Biochemist: The target is CcbP, a calcium-binding protein from Anabaena: MSDMELDEVRENRIKNEIIVDAMDKEDRAMGWYYYLDECLNFPFNAKWTKKGRKGTTPKEKVVEVLGMATEEECLRDMVVEVVEVDGSDEDVFTAKLSELQVLETDEETMEALADWYYWLGRGYKF

The starting antibody Fv, with each chain numbered sequentially, is: VH: QVQLQQPGTELVNPGASLKMSCKTSGYTFTLYKIHWVKQTPGQGLEWIGAIRGGSGSTSYSQKFKGKATLTTDTSSSTAYMQLSSLTSEDSAVYYCARLYGGAFAYWGQGTSVTVSS VL: QIVLTQSPSSLAVSVGEKVTLSCKSSQSLFSRYHKGNALAWYQQKSGRSPKLLLHWASTRYSGVPDRFTGSGSGTDFTLTISSVKAEDLAVYYCQQGLEEPYTFGGGTKLEIK

Backbone model:
């Protein structure tokens, strides 16, 4: 999926601010980690789509996103801690941001998520 | 406004250690690295190393490994550089700086270090 | 590490003259990740911190007058001051931001006749 249109505002934010300090894969991941940890206003609700087996309907659940996972868990992807909205608060688990579709939340959170989804949609890698 | 504040002058004895501060404001300290740069009249500007505010992860120029140690205090949004075993060759102006867009857009006013001979 | 060579080492010009400063890199400064050349120019006046003029080779930093322009790519870069003012008395440095250790050129001292 590299049909995401070029967005100069997001390109500039990414290169001049989000990954400005990055020299290698780990630095790029940490640039994104701290940006998202700061700019996402937790908690917020999202649809979590778990891919099923080939030929089956994907499962969708509403989850509450509680925060970023640990730095170590985010070295290769941006991972968050979530809980099912109708589930037990004790059932916290992790999900990739790529598995989430954010529901309505504040503009700062939406903008930061849009930056991450733009990065993924452009096919950029750490 | 992004500001990096450094003490202006340090006079120190040979063989001593010196820990200098870079107090930041106007941005979220954990999002960025603080870089350190040495300036001397004969050698110009030299990058020393950097420390990420959030993780405390460091990198150093090979020349400054064993000489400089970078630390942070996130509760005060302050980065520190300690110089060890000072000699007259360590006399210089030391800047802290932060990147924007691949370049050092924000500089402290510099700490002028004089090691008495 | 990447070596940056600036020329001339110094020059003196009159107010209103055009000035061209050169910075040559020992290797290409093009970043595939950022799709730009990681080259910056700084002005440093006596007793002051360096001040960013240009980054990405040709992008003026906020507040920098339009008489300062940057050009070049790969290994050869130029800072141009289209009409020098008295306040442009300074040393000018280039710097590569492509890889650690970040390195600076030796500087060009601009004097006003």

Structural biologist: All the structures and binding effects here come from computation, not measurement.

Biochemist: Is heavy-chain K33->R a stronger binder than the starting sequence?

Structural biologist: No, it is predicted to be far weaker. This CDR-H1 lysine hydrogen-bonds with target D21 and forms a salt bridge with D27. Arginine keeps the charge, so its bulkier tip may fit poorly, but there is no reliable bound model to check.

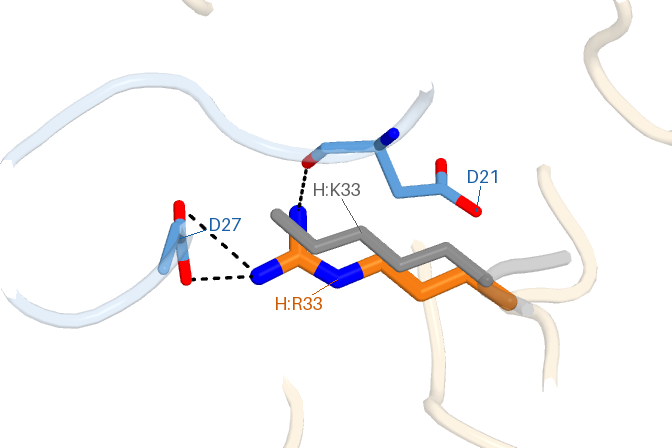
Heavy-chain K33->R, with the old side chain gray, the new one orange, and target D21 and D27 blue. Each close-up shows one of several predicted models, with close polar atoms joined by dashes; the text goes by what most predictions agree on, which may be fewer bonds.

Biochemist: Is heavy-chain Y32->N + light-chain Y33->D an upgrade or a downgrade?

Structural biologist: A predicted downgrade. Heavy-chain 32 trades packing against target E17 and V20 for a hydrogen bond to D21. Light-chain 33 loses its packing against target R28 and its bond to the K125 backbone. Losing either ring could be responsible.

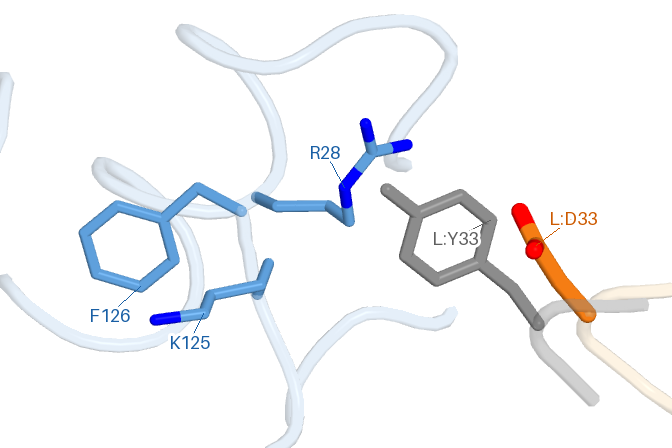
Light-chain Y33->D beside target R28, K125 and F126.

Biochemist: What's heavy-chain L31->R + light-chain E99->Q likely to do to binding?

Structural biologist: Likely enhance it greatly, and this becomes the parent sequence. In CDR-H1, leucine rests against target Y34 and E38. Arginine keeps both contacts, reaches Y35 and adds a salt bridge to E38, suiting an aromatic, acidic helix. Light-chain H34 also gains contact with target I19. Light-chain 99 only grazes target M23 either way, so arginine is the likelier contributor, though it isn't tested alone.

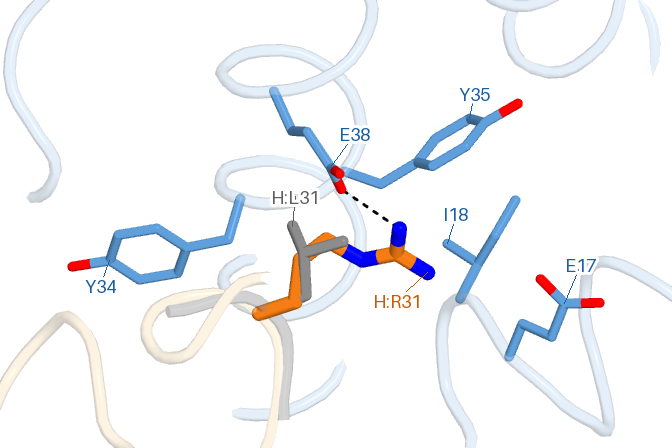
Heavy-chain L31->R beside target Y34, Y35 and E38.

Biochemist: True or false: heavy-chain Y32->V + light-chain Y33->W would boost affinity.

Structural biologist: False; predicted affinity drops sharply. In the parent sequence, these tyrosines lie against target V20 and R28, respectively. Valine may be too short or tryptophan too large, but the variant's placement is too uncertain to tell.

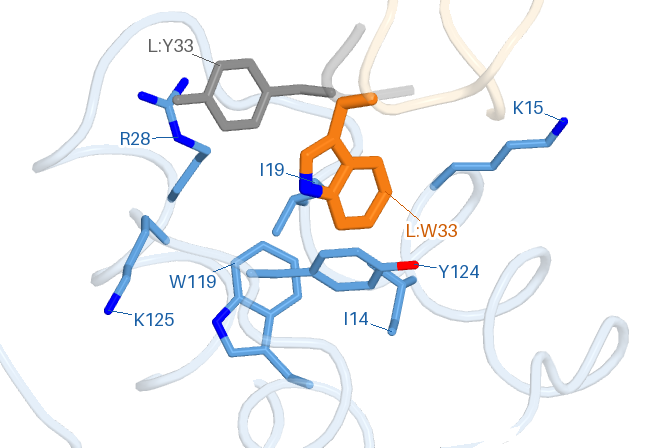
Light-chain Y33->W overlaid on the parent sequence's pose, near target R28, W119 and K125.

Biochemist: Does heavy-chain R31->H + heavy-chain G101->H bind more strongly than the parent sequence?

Structural biologist: No, much more weakly in the prediction, with no dependable pose. Histidine is shorter than arginine and mostly neutral, so it probably forfeits the salt bridge to target E38. In CDR-H3, G101 bonds backbone to backbone with target N16, an approach that a side chain might obstruct.

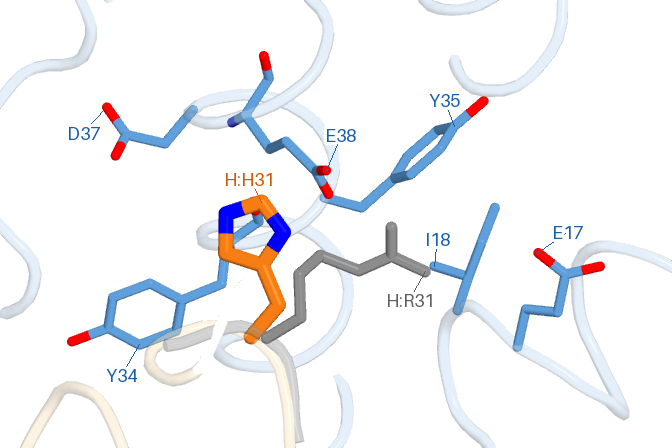
Heavy-chain R31->H overlaid on the parent sequence's pose, near target Y34, Y35 and E38.

Biochemist: Upgrade or downgrade for heavy-chain Y100->L + light-chain W56->N?

Structural biologist: A large computed downgrade. The tyrosine covers target N16 and E17, while the CDR-L2 tryptophan lies against target K15 and hydrogen-bonds to N16. Their smaller replacements hardly reach the target, and heavy-chain H35, L99 and G101 lose contacts too. The rings may help seat their neighbours.

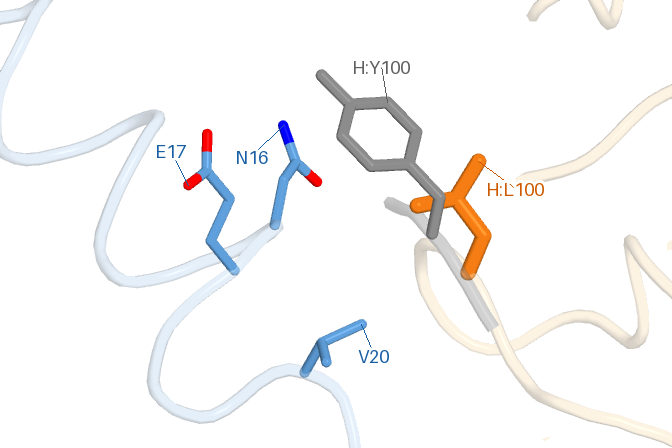
Heavy-chain Y100->L beside target N16, E17 and V20.

Biochemist: What's light-chain Y33->R + light-chain L98->F likely to do?

Structural biologist: Likely nothing, so the parent sequence stays. Like tyrosine, arginine packs against target R28. It adds a bond to the target's K125 backbone, but brings two positive charges together, and light-chain H34 loses its bond to target I19. These effects may cancel. Light-chain 98 only brushes target M23, before and after.

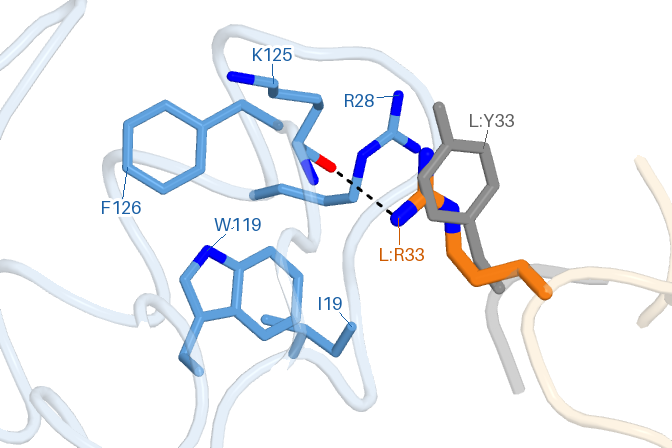
Light-chain Y33->R beside target R28, W119 and K125.

Biochemist: True or false: heavy-chain S55->N + light-chain L98->V would raise affinity.

Structural biologist: True, modelled affinity goes up, and both changes carry forward. The CDR-H2 serine bonds to target Y34 through its backbone. Asparagine packs against that ring and reaches target E71 with a hydrogen bond, while heavy-chain G54 takes over the backbone bond. Light-chain 98 still skims target M23. The longer polar side chain plausibly helps, though this round doesn't separate the changes.

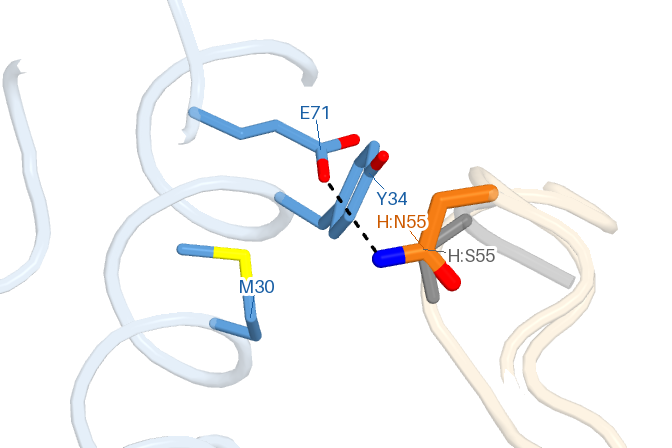
Heavy-chain S55->N beside target M30, Y34 and E71.

Biochemist: Is heavy-chain G102->Y a stronger binder than the parent sequence?

Structural biologist: Yes, it is predicted to be stronger, and it becomes the parent sequence. This CDR-H3 glycine scarcely meets target V20. Tyrosine lies along the target loop from V20 to M23, with hydrogen bonds to the V20 and A22 backbones. Heavy-chain R31, H35 and R52 gain contacts, while K33 and L99 lose some. Covering the loop with a broad ring apparently outweighs those losses.

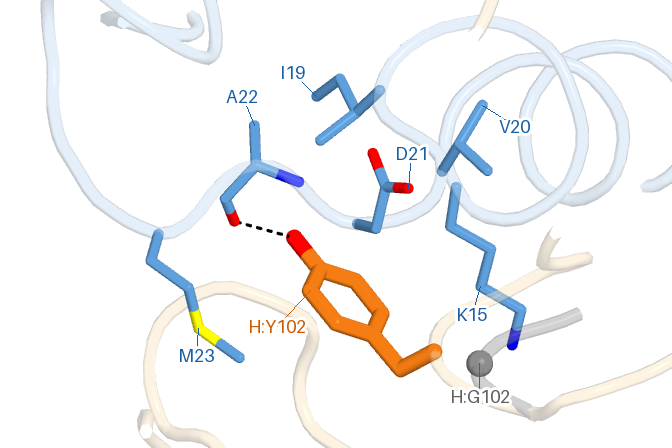
Heavy-chain G102->Y beside target V20, D21, A22 and M23.

Biochemist: Is heavy-chain Y100->D + light-chain E100->D an upgrade or a downgrade?

Structural biologist: A steep downgrade, as modelled. The heavy-chain change gives up packing against target N16 and E17, and the light-chain change against target M23. Heavy-chain N55 and G101 also lose hydrogen bonds. Both aspartates may be too short, and the heavy-chain one could be repelled by target E17.

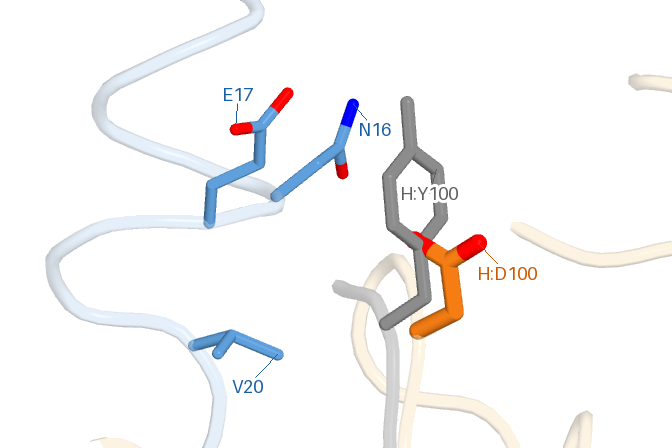
Heavy-chain Y100->D beside target N16, E17 and V20.

Biochemist: What's heavy-chain Y102->R likely to do to binding?

Structural biologist: Likely diminish it severely. The tyrosine's contacts along target V20 to M23 vanish, the binder shifts, and arginine ends up just grazing target Y34. Even with target D21 nearby, positive charge seems a poor substitute for the ring's fit.

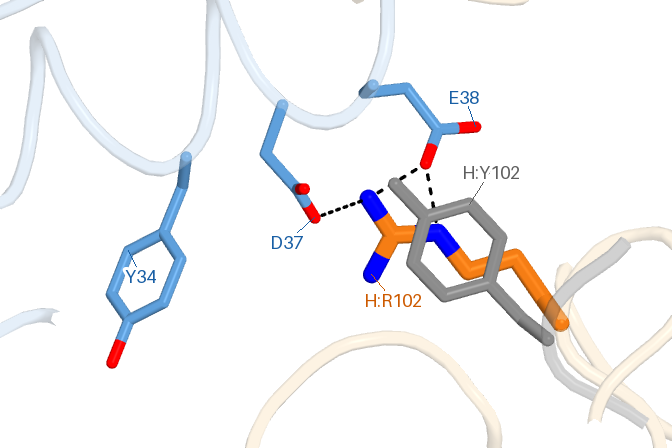
Heavy-chain Y102->R, with the earlier binder overlaid on the new pose, near target Y34, D37 and E38.

Biochemist: True or false: heavy-chain R31->E + light-chain H34->K would boost affinity.

Structural biologist: False; expected affinity falls a long way, and no trustworthy pose emerges. Glutamate would put a negative charge where arginine pairs with target E38 and bonds to the E17 backbone. Light-chain H34 sits against target K15 and I19, so lysine could also face a like charge. Either repulsion might contribute.

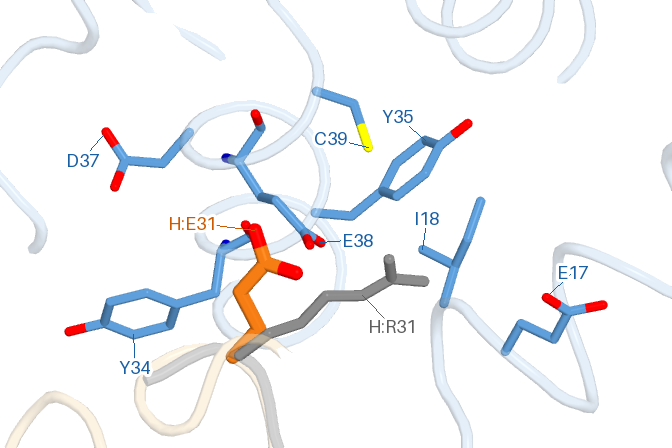
Heavy-chain R31->E overlaid on the parent sequence's pose, near target E17, Y35 and E38.

Biochemist: Does light-chain H55->F make a stronger binder?

Structural biologist: No, it is predicted to be about equivalent, and it isn't kept. With either ring, this framework position makes only glancing contact with target N16, so there seems little to gain or lose.

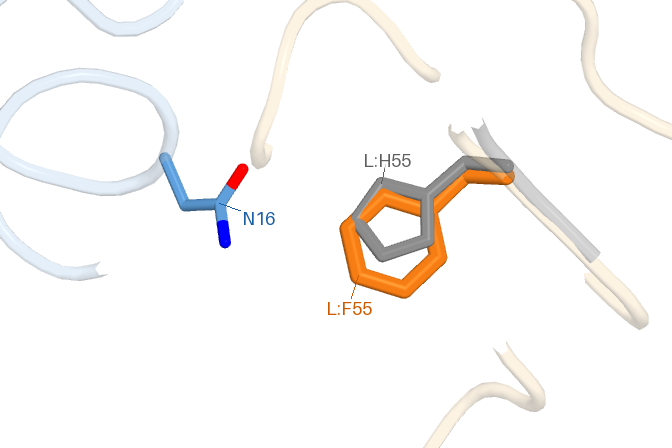
Light-chain H55->F beside target N16.

Biochemist: Upgrade or downgrade for heavy-chain R52->K + heavy-chain Y102->R?

Structural biologist: A major predicted downgrade, without a credible bound structure. In CDR-H2, R52 forms a salt bridge and hydrogen bond with target D27 and leans against M30 and Y34. Lysine might not reproduce that network, but heavy-chain Y102->R is already very damaging alone, so the lysine's effect is unknown.

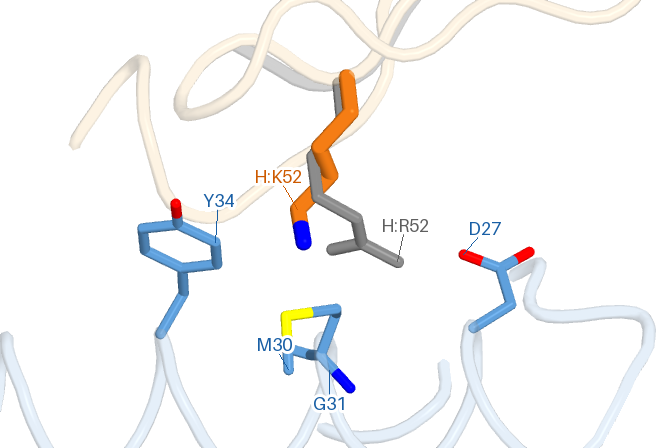
Heavy-chain R52->K overlaid on the parent sequence's pose, near target D27, M30 and Y34.

Biochemist: What's heavy-chain T28->H + light-chain W56->L likely to do to binding?

Structural biologist: Likely diminish it greatly. Histidine keeps threonine's packing and hydrogen bond with target E38, although heavy-chain R31 loses its salt bridge there amid other rearrangements. Leucine loses tryptophan's bond to target N16 and most contact with K15. The missing ring is one suspect, and crowding around target E38 another.

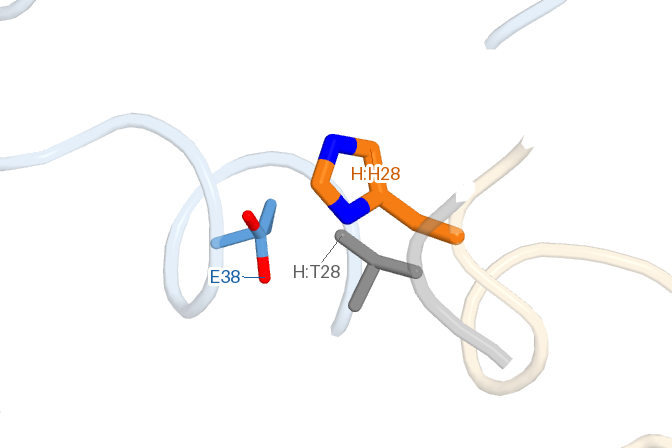
Heavy-chain T28->H beside target E38.

Biochemist: Which design comes out best overall?

Structural biologist: The one carrying heavy-chain L31->R + S55->N + G102->Y and light-chain L98->V + E99->Q. It is predicted to bind far better than the start, with a confidently modelled interface: VH: QVQLQQPGTELVNPGASLKMSCKTSGYTFTRYKIHWVKQTPGQGLEWIGAIRGGNGSTSYSQKFKGKATLTTDTSSSTAYMQLSSLTSEDSAVYYCARLYGYAFAYWGQGTSVTVSS VL: QIVLTQSPSSLAVSVGEKVTLSCKSSQSLFSRYHKGNALAWYQQKSGRSPKLLLHWASTRYSGVPDRFTGSGSGTDFTLTISSVKAEDLAVYYCQQGVQEPYTFGGGTKLEIK

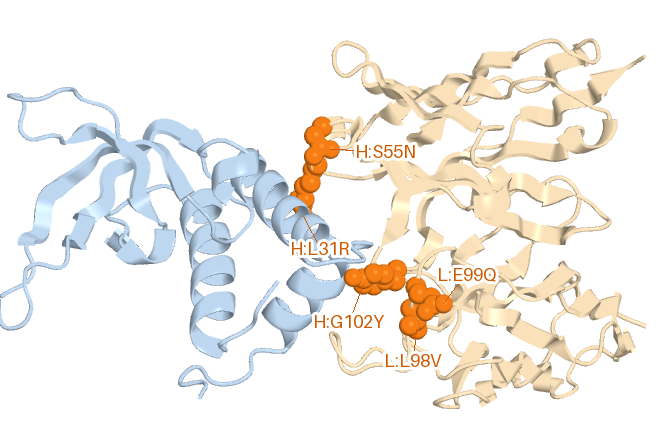
The final complex, with the target pale blue, the binder pale orange and the changed side chains as orange spheres.

Biochemist: So what does this target want from a binder?

Structural biologist: The predictions favor positive side chains facing its acids: heavy-chain R31 at target E38, and heavy-chain K33 and R52 at target D27. They also favor hydrogen-bonding groups, with heavy-chain H35 at target D21 and heavy-chain N55 at target E71.

Aromatic rings supply much of the packing. Heavy-chain Y102, the only gain traced to a single change, covers target V20 to M23. Heavy-chain Y100 and light-chain W56 cover target K15 to E17, and light-chain Y33 meets target R28.

The predictions argue against shrinking those rings or putting acids at heavy-chain 31 or 100, though that evidence comes from paired changes. Fit appears to matter alongside charge, since arginine alone at heavy-chain 33 or 102 sharply lowers predicted binding.